The target was a putative pterin-4-alpha-carbinolamine dehydratase from the Terrabacteria group.

Target sequence: MSDLSREQCVKPQKGMPPLSGNEVDNLLPLAEGWLVIDSEEVPKLQKTFRFKRYKDALDFVVAVGWAADEQDHHPKITIEYGKVTVEWWTHVINGLHRNDFIMAAKTDEIYRSREDTKPRIS

Starting nanobody, numbered sequentially along its chain: DVQLVESGGGLVQPGGSLRLSCAASESISSSVPMAWYRQGPGEQRELVAVIGEKGSTYYADSVKGRFTISRDNAKNMVYLLMSNLRPEDTAVYYCNRLYGTPWGQGTQVTVSS

The two are predicted to dock like this:
Amino acid sequence: MSDLSREQCVKPQKGMPPLSGNEVDNLLPLAEGWLVIDSEEVPKLQKTFRFKRYKDALDFVVAVGWAADEQDHHPKITIEYGKVTVEWWTHVINGLHRNDFIMAAKTDEIYRSREDTKPRIS
Amino acid sequence: DVQLVESGGGLVQPGGSLRLSCAASESISSSVPMAWYRQGPGEQRELVAVIGEKGSTYYADSVKGRFTISRDNAKNMVYLLMSNLRPEDTAVYYCNRLYGTPWGQGTQVTVSS
Repeated sequence: MSDLSREQCVKPQKGMPPLSGNEVDNLLPLAEGWLVIDSEEVPKLQKTFRFKRYKDALDFVVAVGWAADEQDHHPKITIEYGKVTVEWWTHVINGLHRNDFIMAAKTDEIYRSREDTKPRIS
Repeated sequence: DVQLVESGGGLVQPGGSLRLSCAASESISSSVPMAWYRQGPGEQRELVAVIGEKGSTYYADSVKGRFTISRDNAKNMVYLLMSNLRPEDTAVYYCNRLYGTPWGQGTQVTVSS
């Protein structure tokens, strides 16, 4: 399976069409747990991440922000006690681009890198 | 699980240099920002430097201009080149993912005449 998290975002061209439904369907299996939502007539990738402590949620948000700035592709992030909701879409085309799936994959890797993802049963 | 092994610390005179190395397991994705931290006696662990996948960097004001962070993604290595060291740089230095866990053992840097 392709590892999207190792790809780099590219600058989308203004006016290019967003990914088609078929293209999204081909990519979505590579972004496990992400959902396509339609908000204000714009399709977006969304996933909710759980945390026991608010400080851990804050640290996650900062790490995602670092990756976003470096790739020059930025998400909507909502932080609440116990959870963070991350949304990716491409503003210049009002829809989804491969970049959104790349960043979703990078977001997943950042989440998996945390201590609270370690087995606690051992 | 990610494993992090820091090395390269030691005793150095003020004004000297050291190069710290961090060996990270192959399970760490290059997309994850990496960082060096340090903890002096009786102090909280503090962020020293950050490096992103594409080489973007951040440095704490106290080390800016003296320390250089770098990474070799092919080898899963992160480095911290420390120059013009001062007694206040004395600390245990840790490598990690930016705000990640777990922590390694760290490597002691002691700057003393």

All structures and binding effects here were computed rather than measured, and they may be mistaken.

Round 1 made Y99->F and T101->S in the binder's CDR3, and in silico, affinity improved over the starting design. F99 kept the tyrosine's contacts with target D59 and V62 but lost a backbone hydrogen bond to target R114. S101 hydrogen-bonded to target E115, which threonine had only grazed. Either edit could explain the gain, and the pair became the incumbent.

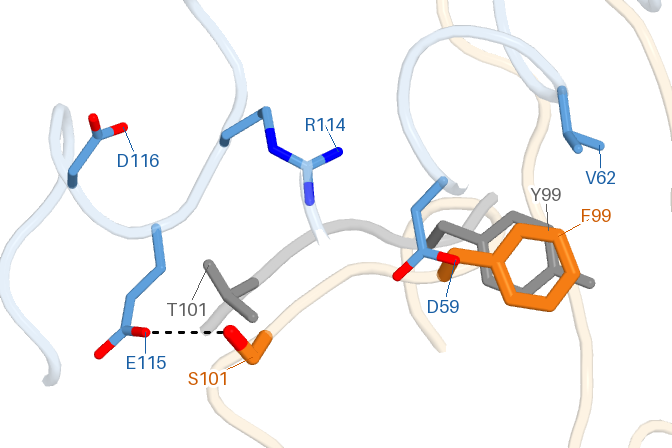
Y99->F and T101->S near target D59, V62 and E115, with old side chains gray, new ones orange and target residues blue. The close-ups each come from a single predicted structure, whose polar contacts are dashed; the discussion ignores those that don't recur across predictions.

Round 2 examined V32->F in CDR1 with L98->V and P102->H in CDR3. Predicted binding was greatly diminished, and no reliable complex emerged. V32 had rested against target I110, where phenylalanine may have been too large, while the other two positions had only brushed the target.

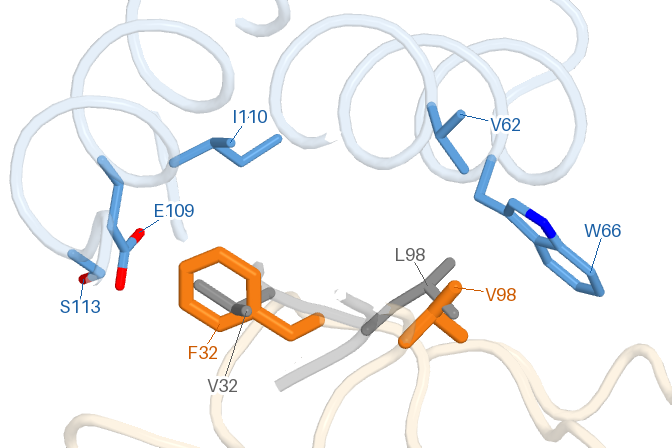
V32->F and L98->V near target V62, W66 and I110.

For round 3, S30->G in CDR1 and E53->Q in CDR2, the binding outlook was likely negative. Neutral glutamine traded the salt bridge with target K106 for a hydrogen bond and reached the backbone of target S5 and R6. G30 made little contact. The binder shifted, and its S29 and S31 lost contacts, possibly outweighing the new bonds.

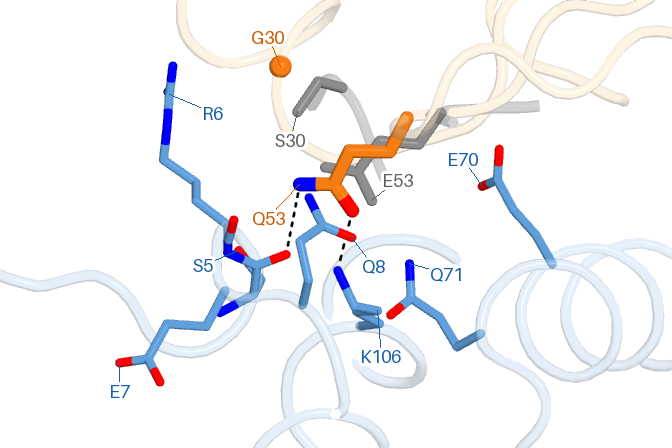
E53->Q and S30->G near target S5, R6, Q8 and K106.

Round 4 combined S29->A and K54->I, and modelled affinity declined relative to the incumbent. A29 lost serine's contact with target E109. In CDR2, I54 still met target E70 but no longer touched target Q8. Removing a positive charge beside that glutamate may also have hurt.

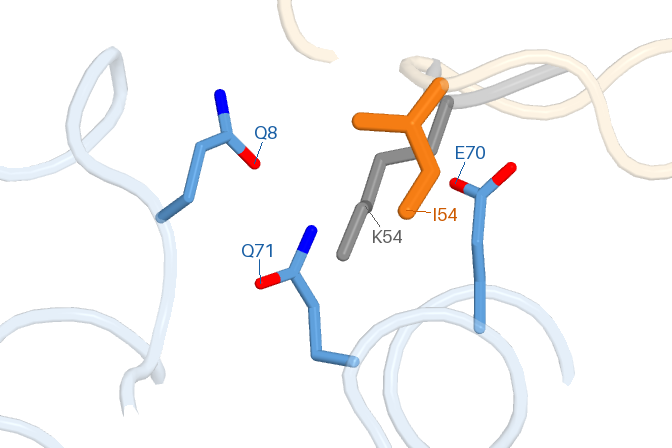
K54->I near target Q8 and E70.

Round 5 tested E53->Q with Y58->K, both in CDR2, and predicted binding was weakened. Q53 again replaced the salt bridge to target K106 with a hydrogen bond, while K58 took over tyrosine's contact with target W66. As in round 3, the binder moved, and its S29 and S31 lost their earlier contacts.

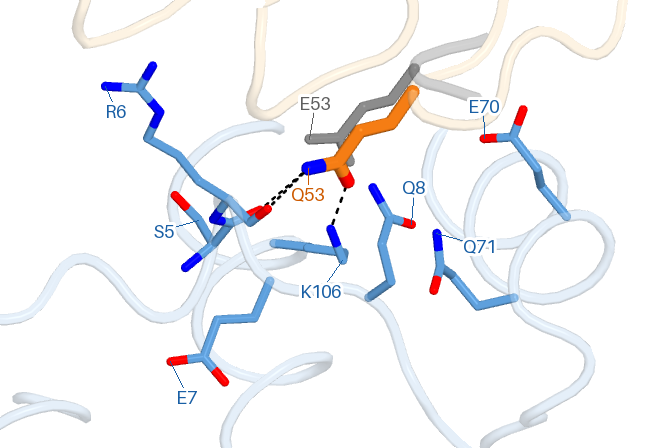
E53->Q near target S5, R6 and K106.

Round 6 put S29->Y, V32->R and P33->W into CDR1, with a likely neutral binding outlook. In a shifted pose, W33 extended proline's contact with target W66 to A67 and E70. However, Y29 found no lasting partner, and R32 left target I110 to sit by the like-charged target R6. Gains and losses may have cancelled, and the incumbent stayed.

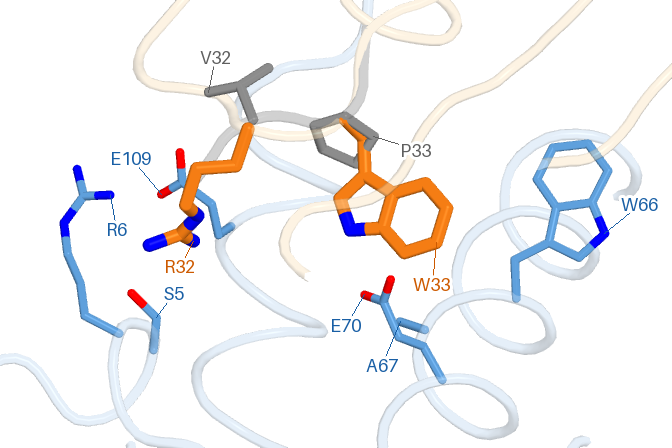
V32->R and P33->W near target R6, W66 and E70, with the old binder laid onto the new pose.

With E53->D and K54->L in round 7, computed affinity fell below the incumbent's. The shorter D53 kept glutamate's bonds to target Q8, E70 and K106, and L54 kept lysine's contacts. Binder S31 lost a hydrogen bond to target S5, but other contacts formed, so the decline had no clear explanation.

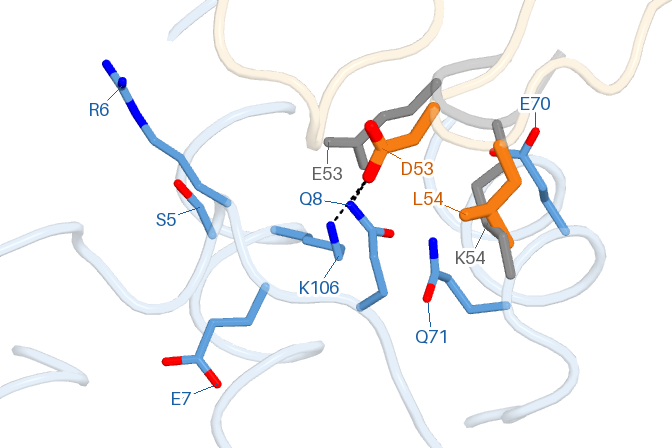
E53->D and K54->L near target Q8, E70 and K106.

Round 8 examined P33->Y and F99->L. Predicted binding dropped sharply, leaving no dependable pose. Binder P33 had touched target W66, and binder F99 had covered target D59 and V62. Since position 33 had accepted tryptophan in round 6, bulk alone seemed an unlikely cause, and losing the ring at 99 may have mattered.

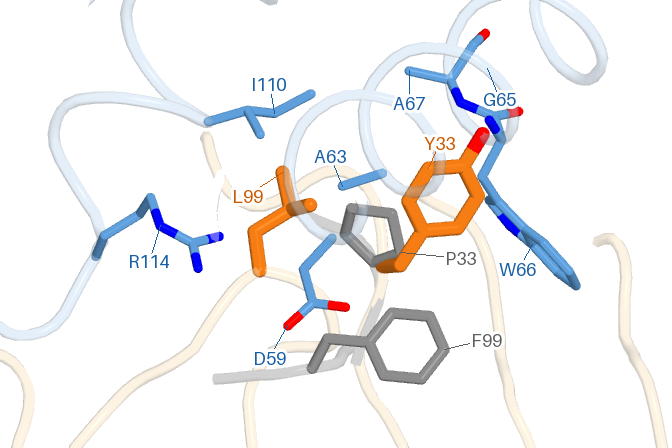
F99->L and P33->Y near target D59 and W66, with the variant laid onto the earlier design's pose.

For round 9, I28->S in CDR1 and G52->F in CDR2, the predicted binding outlook was strongly negative. The variant could not be placed with confidence. I28 had only skimmed target S113, and G52 had lain just off target W66 and E70, perhaps leaving no room for a ring.

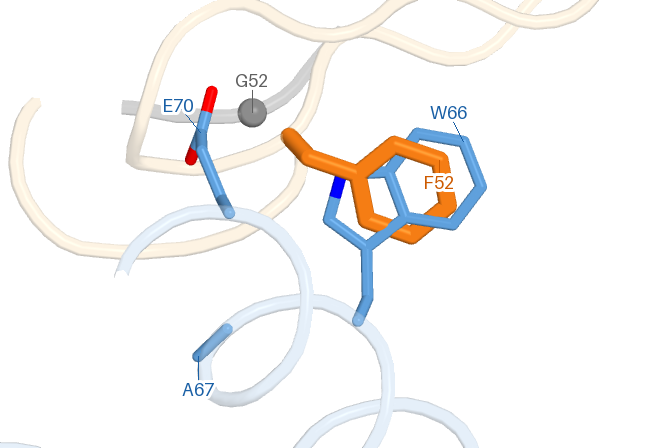
G52->F near target W66 and E70, with the variant laid onto the earlier design's pose.

Round 10 made G55->S and Y58->L, and in silico, affinity fell far below the incumbent's, with no trustworthy pose. G55 had hydrogen-bonded to target E70 through its backbone, possibly in a shape that suits glycine. Leucine at 58 may also have been a poor substitute for tyrosine against target W66.

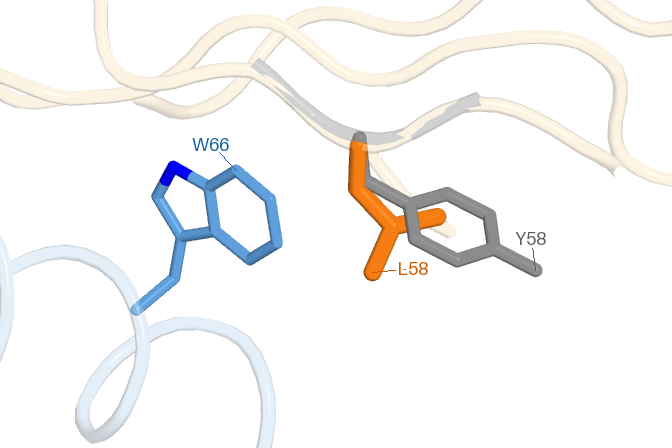
Y58->L near target W66, with the variant laid onto the earlier design's pose.

Round 11 tested S29->A, P33->L and K54->I, and predicted binding was enhanced. The other two edits had lost without P33->L in round 4, so leucine made the difference. L33 touched target A63 as well as W66, probably filling that nonpolar patch better than proline. The binder shifted, and its V32 gained contact with target K106 and a backbone hydrogen bond to target E109. A29 again lost its contact, while I54 held both target Q8 and E70. All three edits entered the incumbent.

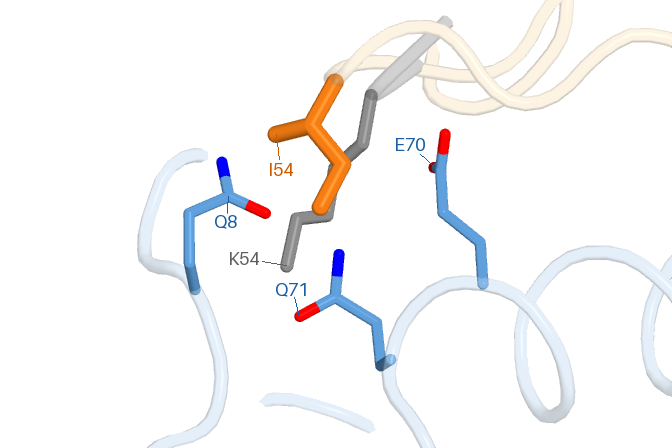
K54->I near target Q8 and E70.

Round 12 restored two original residues, I54->K and F99->Y, and the binding outlook was likely negative. K54 matched isoleucine's contacts with target Q8 and E70, and Y99 matched phenylalanine's with target D59 and A63. The contacts did not explain the loss, though it hinted that one or both sites preferred a less polar side chain.

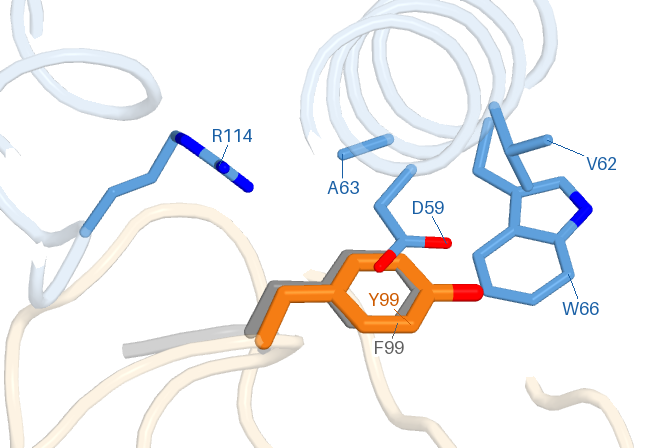
F99->Y near target D59 and A63.

With V50->I in CDR2 and L98->M in round 13, modelled affinity declined steeply. I50 still touched target W66, but M98 kept only target A63, and binder L47 also lost W66. Binder E53 lost its hydrogen bond to target Q8. These mild substitutions seemed to disturb a close fit around the tryptophan.

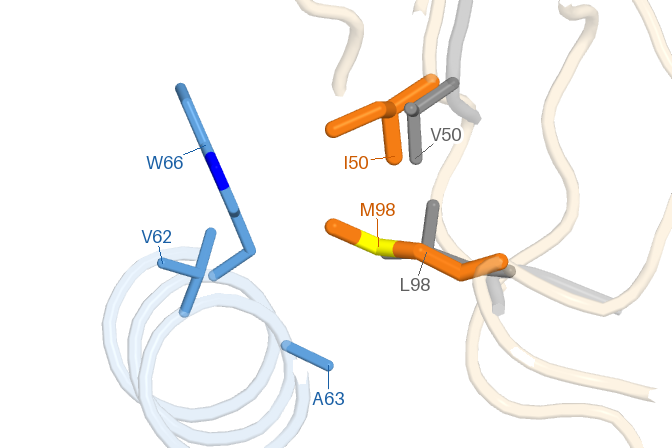
L98->M and V50->I near target A63 and W66.

Round 14 examined I54->M and S101->T, which left predicted binding essentially unaffected. M54 reproduced isoleucine's contacts with target Q8 and E70. T101 hydrogen-bonded to target D116, whose backbone serine had bound. Both swaps preserved the local chemistry, and the incumbent stood.

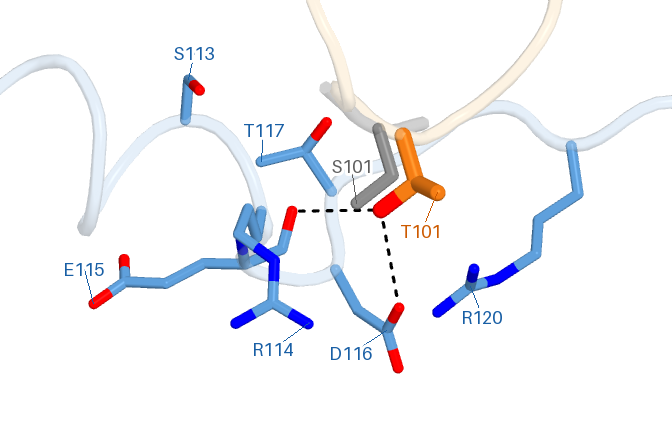
S101->T near target D116.

Round 15 returned to E53->Q and Y58->K, with a likely positive binding outlook. Since round 11, binder E53 had paired its salt bridge to target K106 with an uncomfortable closeness to target E70. Q53 removed that like-charge pairing and hydrogen-bonded to target K106 and the backbone of target S5. K58 stayed against target W66, and binder S56 regained a hydrogen bond to target E70.

The same edits had lost in round 5, when that repulsion was not evident and the binder changed pose. Their value therefore seemed to depend on the surrounding design. Both joined the incumbent.

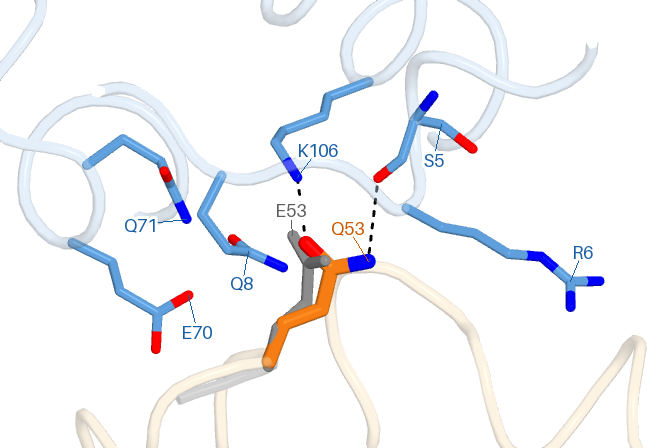
E53->Q near target S5, E70 and K106.

Round 16 made V50->W, K58->M and P102->H, and computed affinity fell far below the incumbent's, without a credible pose. V50 and K58 had both leaned on target W66, while P102 had only grazed target D116. Crowding by the large W50 was plausible, but no edit was isolated.

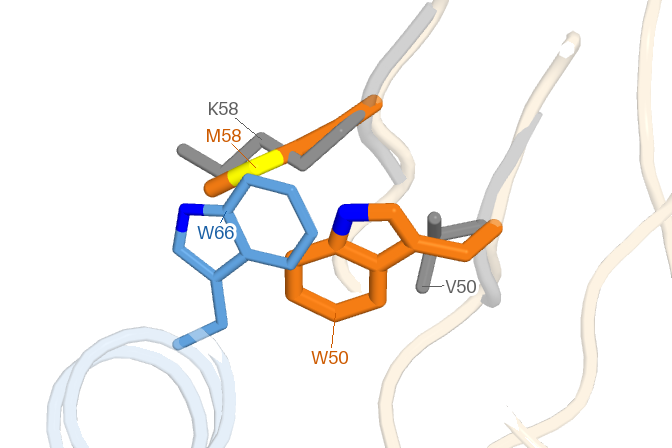
V50->W and K58->M near target W66, with the variant laid onto the earlier design's pose.

The best design was the one from round 15, with a confidently modelled interface and far better predicted binding than the start. It carried S29->A, P33->L, E53->Q, K54->I, Y58->K, Y99->F and T101->S.

Final sequence: DVQLVESGGGLVQPGGSLRLSCAASESIASSVLMAWYRQGPGEQRELVAVIGQIGSTKYADSVKGRFTISRDNAKNMVYLLMSNLRPEDTAVYYCNRLFGSPWGQGTQVTVSS

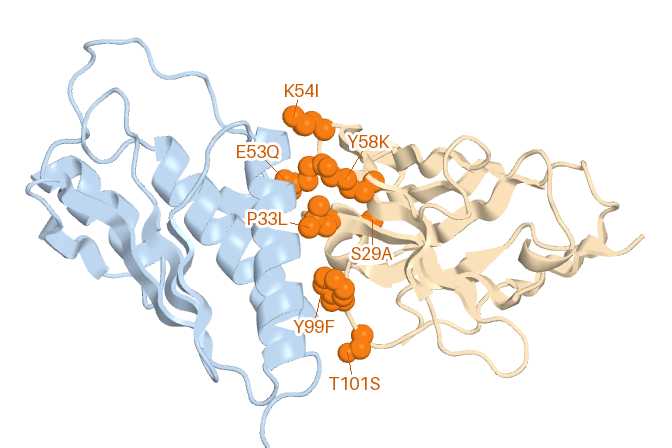
The final complex, with the target pale blue, the binder pale orange and side chains that differ from the start as orange spheres.

Overall, the predictions favored a snug, mostly nonpolar cover over target D59, A63 and W66, built from binder L33, V50, L98 and F99, with K58 alongside. Leucine at 33 had the clearest individual support. Target E70 was held by the backbone of binder residues 53 to 56 and the hydroxyl of S56. There, the predictions came to favor neutral glutamine at 53 and isoleucine or methionine at 54. Binder V32 fitted against target K106, E109 and I110, and a small hydroxyl-bearing residue suited binder position 101 near target D116.

The predictions argued against enlarging binder V50, replacing L98 or the glycines at 52 and 55, and losing the ring at 99, although each of those changes came with other edits. Like charges beside target E70 or R6 also looked best avoided.